Engineer: The target is a PIN domain-containing protein from Gammaproteobacteria: MISIDTNILVRVLTGDDKEQAAKAKRLFLDEHIYITKTVVLETEWVLRYAYAFSAAAIAGAFVKLLGQQNVTVEDTLHVAEATKLLQKGLDFADALHLICSQNHTFVTLDKKLKTKADNAGLETVRLL

The starting binder is a nanobody, numbered sequentially: EVQLVESGGGLVQAGGSLRLSCVASGITLSNDTVAWYRQPPGNERDWVATIIDGGSGSADSVKGRFTVSRDNAKNTLYLQMNSLEPEDTATYYCWDSDNDIWGQGTLVTVSS

Predicted structure:
């Protein structure tokens, strides 16, 4: 089992560099892949900000990634839930923070985040 | 034989629109990762947009102006290009990353 960085994952998902994408796809064919949740988090930001992928496209890519038998994601259930919240209009980083904090009170200064969390049924968020 | 064939290129005025097509034969595009690339004259090939199962994304330079779509019944990928600028002048290629197959390209020229 090998762990990959954000650049490898972005090459596979976008195909934006033919040679690097081919090498990265070969790695996914030949190995069992481990992906940390921080790499997933960084990948979402890169796809949205640098590549202008929509939330739906990013969520679809993550669902496909999470479903691959040769791929293991750190805290898979948390990442899956954060991906569902992304589709519902939450920022992915916020969604992942909230899901990973669900056994605690999550305190924020962001009123919009509090409202979105309430609308999504996340009951552990407190506006400071 | 596996082929990707681009069409729809041509000469267009700045601010104009074009729709490019990429027709596949010998493979099915429906679940593949398929991308548009462009090669400006005298330059390297640059990524433009990618369509995947569940959605699509594009390079920052074409964000909001170009839209990629797929018609599974026709086994065809489309690139809708709006608000064209002279910097969009290039040969446009489609690429199926799952099969590592390129089309021959279609030339787009945007004049001032």
């Amino acid at each position: 089992m090998i762990s990959i960085d954000t650049n490898i994952l972005v090459r596979v998902l976008t195909g934006d560099d033919k040679e690097q994408a081919a090498k990265a796809k070969r790695l996914f064919l030949d190995e069992h892949i481990y992906i940390t949740k921080t790499v997933v988090l960084e990948t979402e930001w890169v796809l949205r900000y640098a590549y202008a992928f929509s939330a739906a496209a990013i969520a679809g890519a993550f669902v496909k990634l999470l479903g691959q038998q040769n791929v293991t994601v750190e805290d898979t259930l948390h990442v899956a839930e954060a991906t569902k919240l992304l589709q519902k209009g939450l920022d992915f980083a916020d969604a992942l923070h909230l899901i990973c904090s669900q056994n605690h009170t999550f305190v924020t200064l962001d009123k919009k985040l509090k409202t979105k969390a309430d609308n999504a049924g996340l009951e552990t968020v407190r506006l400071l | 034989e596996v082929q990707l064939v681009e069409s729809g290129g041509g000469l267009v005025q700045a601010g104009g629109s074009l729709r490019l097509s990429c027709v596949a034969s010998g493979i099915t595009l429906s679940n593949d990762t398929v991308a548009w690339y462009r090669q400006p004259p005298g330059n390297e090939r640059d990524w433009v947009a990618t369509i995947i199962d569940g959605g699509s994304g594009s390079a920052d330079s074409v964000k909001g102006r170009f839209t990629v779509s797929r018609d599974n019944a026709k086994n065809t990928l489309y690139l809708q290009m709006n608000s064209l600028e002279p910097e969009d002048t290039a040969t446009y290629y489609c690429w199926d990353s799952d099969n590592d197959i390129w089309g021959q390209g279609t030339l787009v020229t945007v004049s001032s």

How does it sit?

Analyst: It has no reliable placement on the target. All structures and outcomes here are computed, not measured. Each mutant is compared with the baseline, the best design so far.

Engineer: Is T33V+G57A neutral for binding?

Analyst: No, it is predicted to help, and becomes the baseline. A pose emerges, with CDR1's Val33 against target Leu13 and Thr14, and CDR2's Ala57 against target Tyr51 and Phe53. Small nonpolar groups plausibly suit both patches, though their contributions cannot be separated.

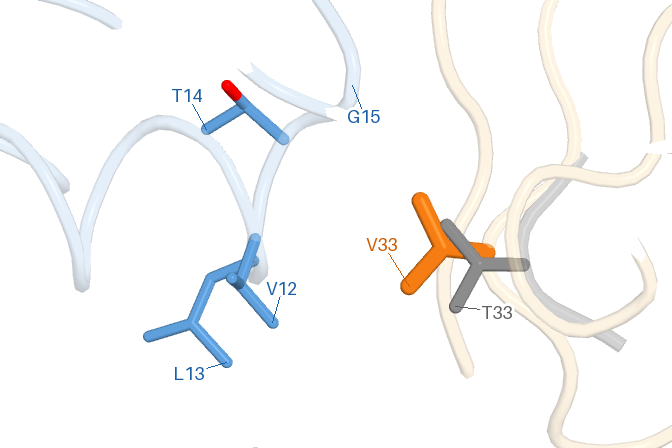
T33V near target Leu13 and Thr14, with the old side chain gray, the new one orange and target residues blue. In every panel, a dashed line is a polar contact in that particular model; some don't hold up in repeat predictions, and the text doesn't count them.

Engineer: How would V33F+S56T change engagement?

Analyst: Predicted engagement weakens sharply. The pose becomes uncertain, leaving no dependable counterpart to Val33's packing or binder Ser56's light touch on target Tyr51 and Phe53. The ring may be too large, but Thr56 could also contribute.

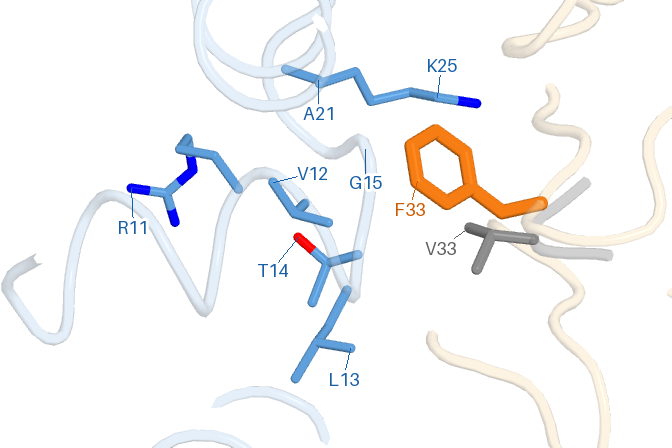
V33F near target Leu13 and Thr14.

Engineer: Is S97L+D98F a gain, a loss or neutral?

Analyst: A predicted loss, again without a settled pose. In the baseline's CDR3, Ser97 grazes target Lys25 and Asp98 forms a salt bridge with it. Removing that charge may be the cost.

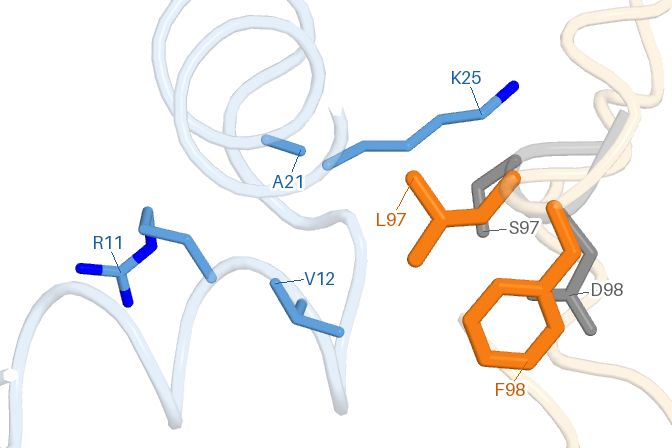
S97L+D98F near target Val12 and Lys25.

Engineer: Does N31S+G54N leave binding alone?

Analyst: No, it is predicted to be very detrimental, with no trustworthy pose. The baseline's Asn31 and Gly54 hydrogen-bond through their backbones to target Lys64 and Ser54, respectively. Perhaps the CDR2 turn needs glycine's flexibility.

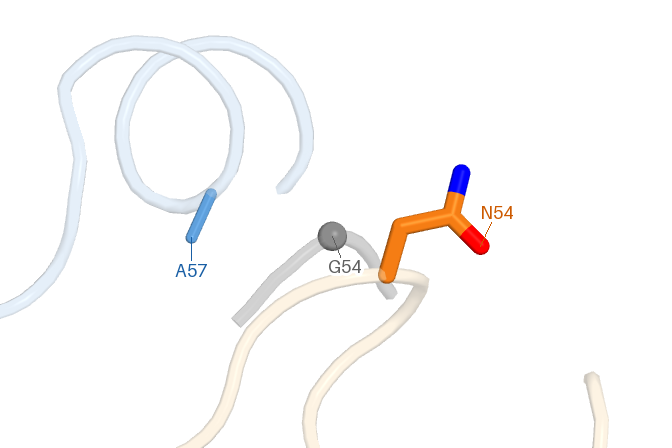
G54N near target Ala57.

Engineer: What does S97I do to engagement?

Analyst: It strengthens modelled engagement and joins the baseline. Where serine skimmed target Lys25, isoleucine rests on target Gly15, which binder Trp95 leaves. Glycine's exposed backbone plausibly welcomes a nonpolar cover. Binder Asp98 also gains a backbone hydrogen bond to target Lys25 and a salt bridge with Lys64.

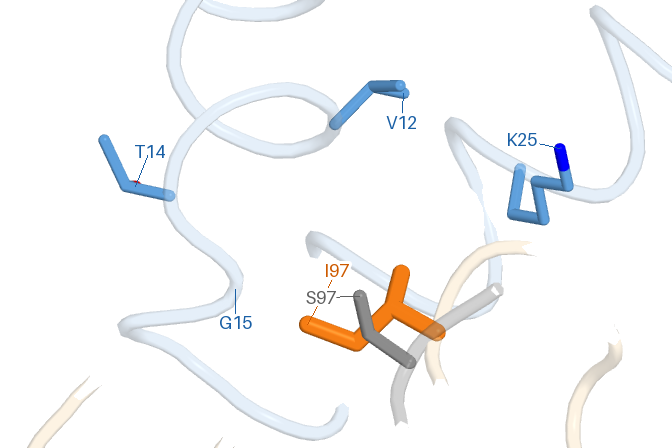
S97I near target Gly15 and Lys25.

Engineer: How would you label I52L+D53F?

Analyst: A predicted gain, so both carry forward. Binder Leu52 keeps isoleucine's contact with target Phe53 and trades target Ala57 for Ala61. Binder Asp53 only brushed target Ala57, whereas the new ring lies on target Gly60, Ala61 and Lys64. Those small helical residues probably leave a flat shelf for it.

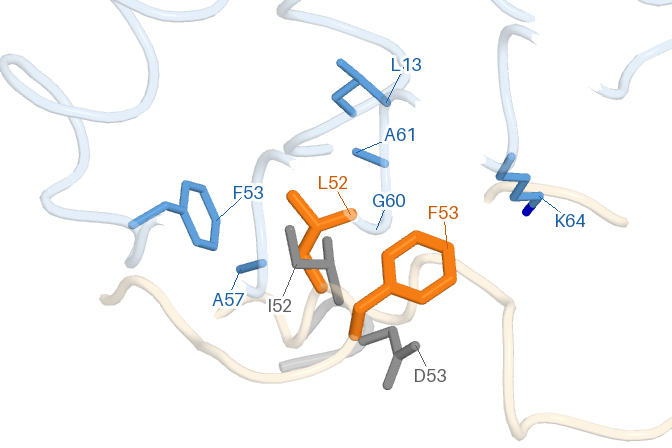
I52L+D53F near target Phe53, Gly60, Ala61 and Lys64.

Engineer: Is N31D+G55D a neutral change?

Analyst: No, it is computed to be beneficial and becomes the baseline. Binder residue 31 keeps its backbone bond to target Lys64. Binder Gly55 made only glancing contacts, but Asp55 packs on target Phe53 and Ala57 and hydrogen-bonds to Ser54, including its backbone. Binder Leu52 regains target Ala57. These gains may outweigh binder Trp47 leaving target Tyr51 and Asp98 losing its bridge to target Lys25.

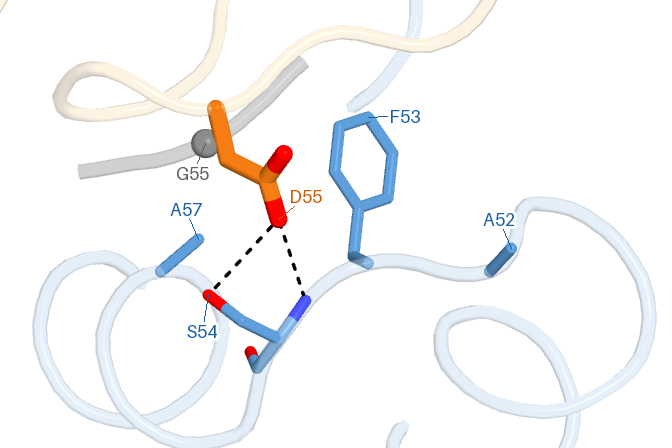
G55D near target Phe53, Ser54 and Ala57.

Engineer: How would F53D+D55G affect engagement?

Analyst: Predicted engagement falls steeply. Binder Asp53 only skims target Ala56, Ala57 and Gly60, while Gly55 gives up the bonds to target Ser54. Binder Leu52 also leaves target Ala57, so CDR2 loses packing and polar contacts together.

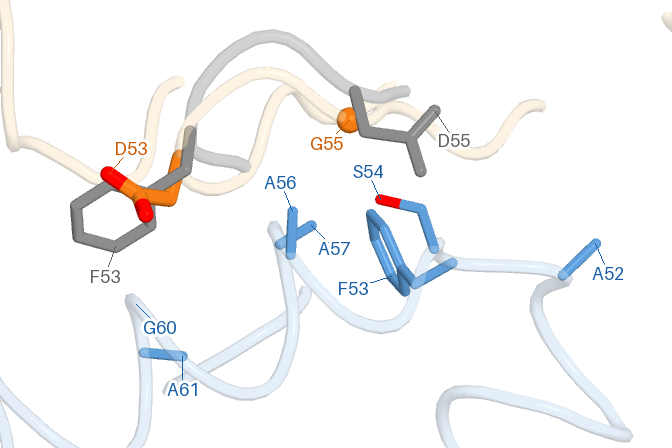
F53D+D55G near target Ser54, Ala57 and Gly60.

Engineer: Gain, loss or neutral for D31E+A57W?

Analyst: A large predicted loss. Binder Glu31 keeps the backbone bond, and Trp57 adds target Thr14 to alanine's contacts. However, binder Leu52 loses target Ala57, and binder Phe53 loses target Lys64. Tryptophan's bulk may displace CDR2, though it is not tested alone.

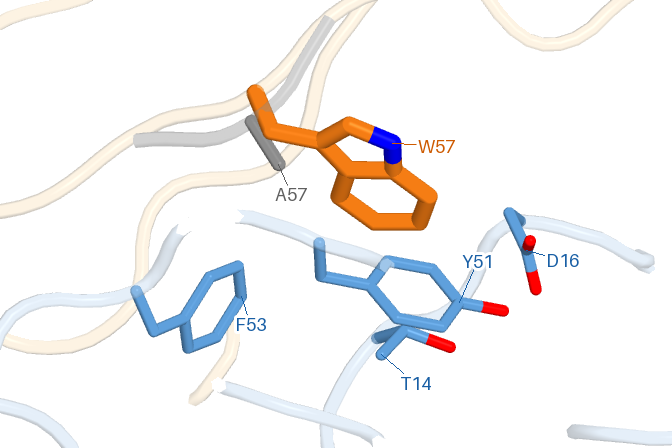
A57W near target Thr14, Tyr51 and Phe53.

Engineer: Is V33L neutral?

Analyst: No, it is predicted to hurt badly. Binder Val33 now touches just target Leu13, and leucine reaches Thr14 too, so the contacts do not explain the drop. Together with the Phe33 mutant, it suggests limited room.

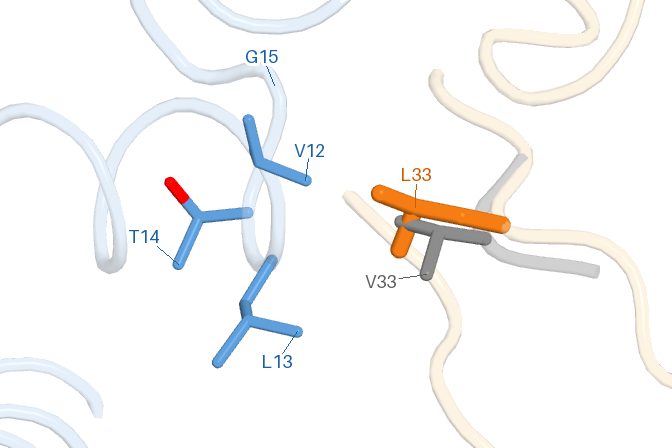
V33L near target Leu13 and Thr14.

Engineer: What happens to engagement with S56E+D98S?

Analyst: It is expected to weaken greatly. Binder Glu56, like serine, remains at the fringe of the interface. Ser98 keeps the backbone bond to target Lys25 but loses the bridge to Lys64, which binder Asp32 picks up. That may be a poor substitute, or Glu56 may be unfavorable itself.

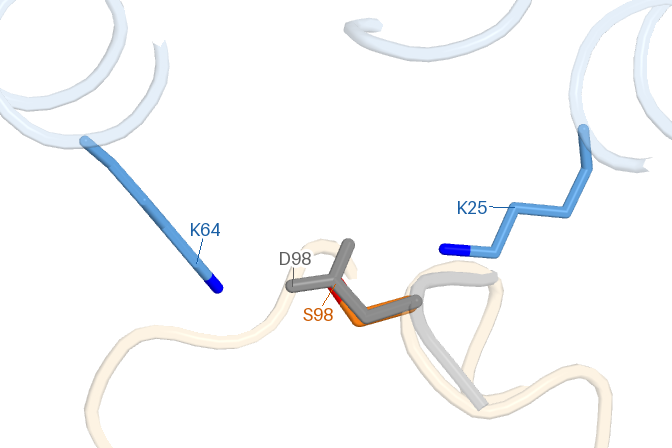
D98S near target Lys25 and Lys64.

Engineer: Which label fits F53V+D55G?

Analyst: Loss, by prediction. Binder Val53 covers only target Gly60, Gly55 forfeits the Ser54 bonds, and Leu52 leaves target Ala61. Gains elsewhere, including binder Asp98's bridge to target Lys25, do not compensate. The drop is smaller than with F53D+D55G, suggesting the shelf prefers a nonpolar group to an acid.

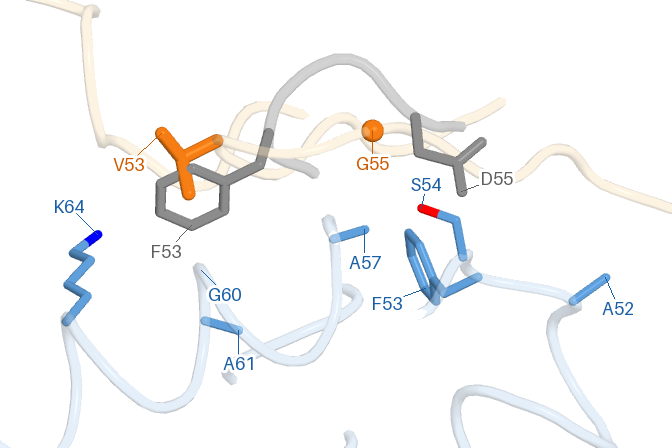
F53V+D55G near target Ser54, Gly60 and Ala61.

Engineer: Would F53Y be neutral?

Analyst: No, it is modelled as detrimental. Tyrosine keeps the ring's contacts and adds target Ala57, while binder Asp32 bridges to target Lys64. Nothing there explains the decline, though the hydroxyl may be costly to bury.

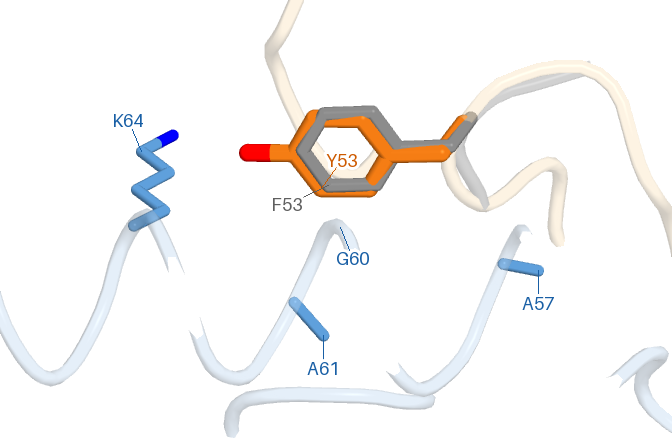
F53Y near target Ala57, Gly60, Ala61 and Lys64.

Engineer: How would D31L alter engagement?

Analyst: Predicted engagement weakens. Binder Leu31 loses the backbone bond to target Lys64 and finds no lasting partner. Binder Trp95 leaves target Lys18, while Tyr37 gains packing on target Gly15. Aspartate may help position the loop near the positive Lys64.

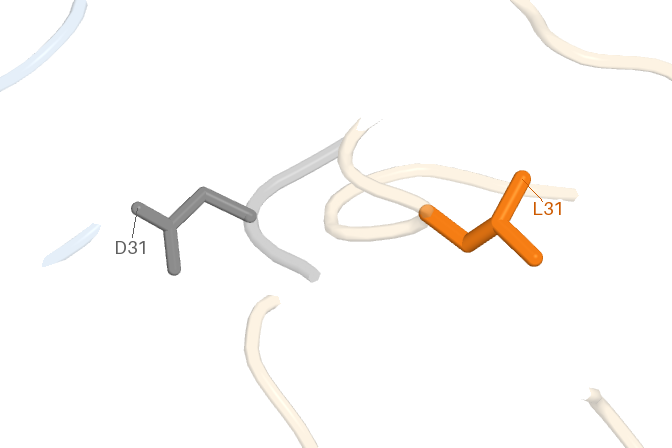
D31L with the old binder laid onto the new pose, and no target residue close enough to draw.

Engineer: And the label for F53G?

Analyst: A computed loss. Binder Gly53 has no persistent contact, uncovering target Gly60, Ala61 and Lys64. This lone replacement supports a contribution from the ring itself.

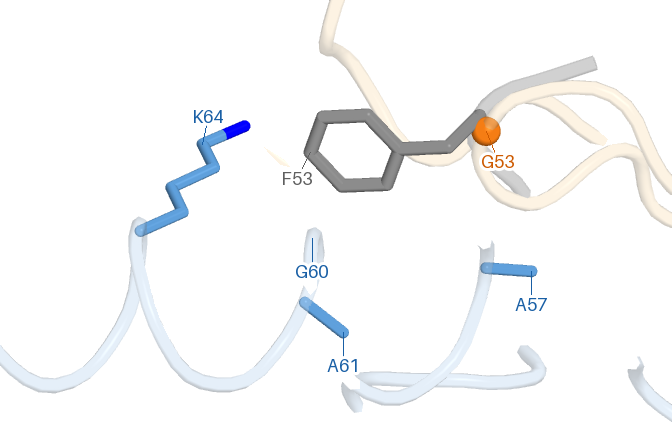
F53G near target Gly60, Ala61 and Lys64.

Engineer: Is D31N+I97Q neutral for binding?

Analyst: No, it is predicted to be strongly detrimental. Binder Asn31 keeps the backbone bond. Gln97 trades packing on target Gly15 for packing on Val12 and hydrogen bonds to both backbones. Elsewhere some packing appears, but binder Arg45 leaves target Lys18 and Leu52 leaves target Ala57. The new bonds may not repay burying an amide, and losing Asp31's charge could also matter.

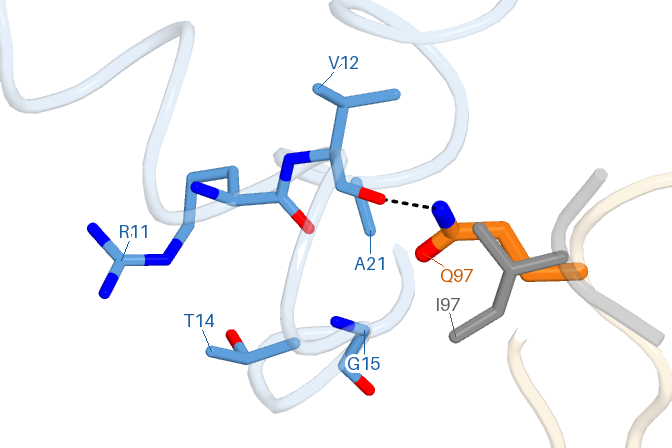
I97Q near target Val12 and Gly15.

Engineer: Which design is best overall?

Analyst: The baseline carrying N31D+T33V+I52L+D53F+G55D+G57A+S97I. It has a confident modelled interface and is predicted to bind far better than the start: EVQLVESGGGLVQAGGSLRLSCVASGITLSDDVVAWYRQPPGNERDWVATILFGDSASADSVKGRFTVSRDNAKNTLYLQMNSLEPEDTATYYCWDIDNDIWGQGTLVTVSS

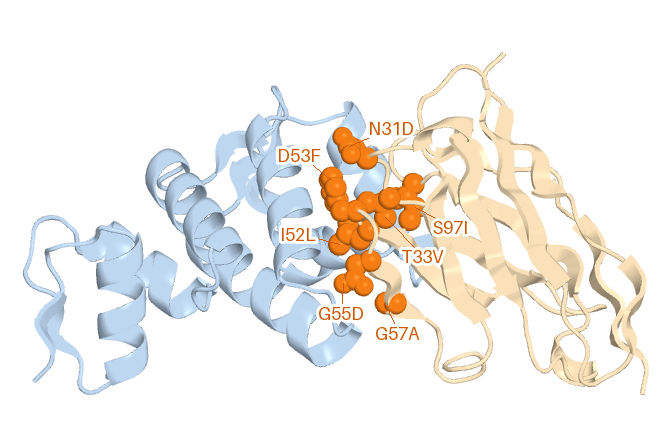
The final complex, with the target pale blue, the binder pale orange and side chains differing from the start as orange spheres.

Engineer: What does this target want from a binder?

Analyst: The predictions favor nonpolar side chains of the right size. That means binder Phe53 on the target's Gly60, Ala61 and Lys64 shelf, compact Val33 against target Leu13, and Ile97 over target Gly15. Binder Leu52 and Ala57 flank target Phe53, although neither is tested alone.

Polar contacts complete the favored design, with binder Asp55 at target Ser54, and Asp31 and Asp98 at target Lys64. The unchanged Tyr37, Arg45, Trp47, Thr50, Trp95 and Trp102 hold the target's stretch from Thr14 to Ala21.

The predictions argue against a larger residue at binder position 33, leucine at 31, and tyrosine or anything small at 53. Less certainly, since these come from paired replacements, they disfavor bulk at 57, an amide at 97, replacing Gly54 or Ser56, and removing the acids at 55 or 98. Extra contacts alone do not make a better predicted binder.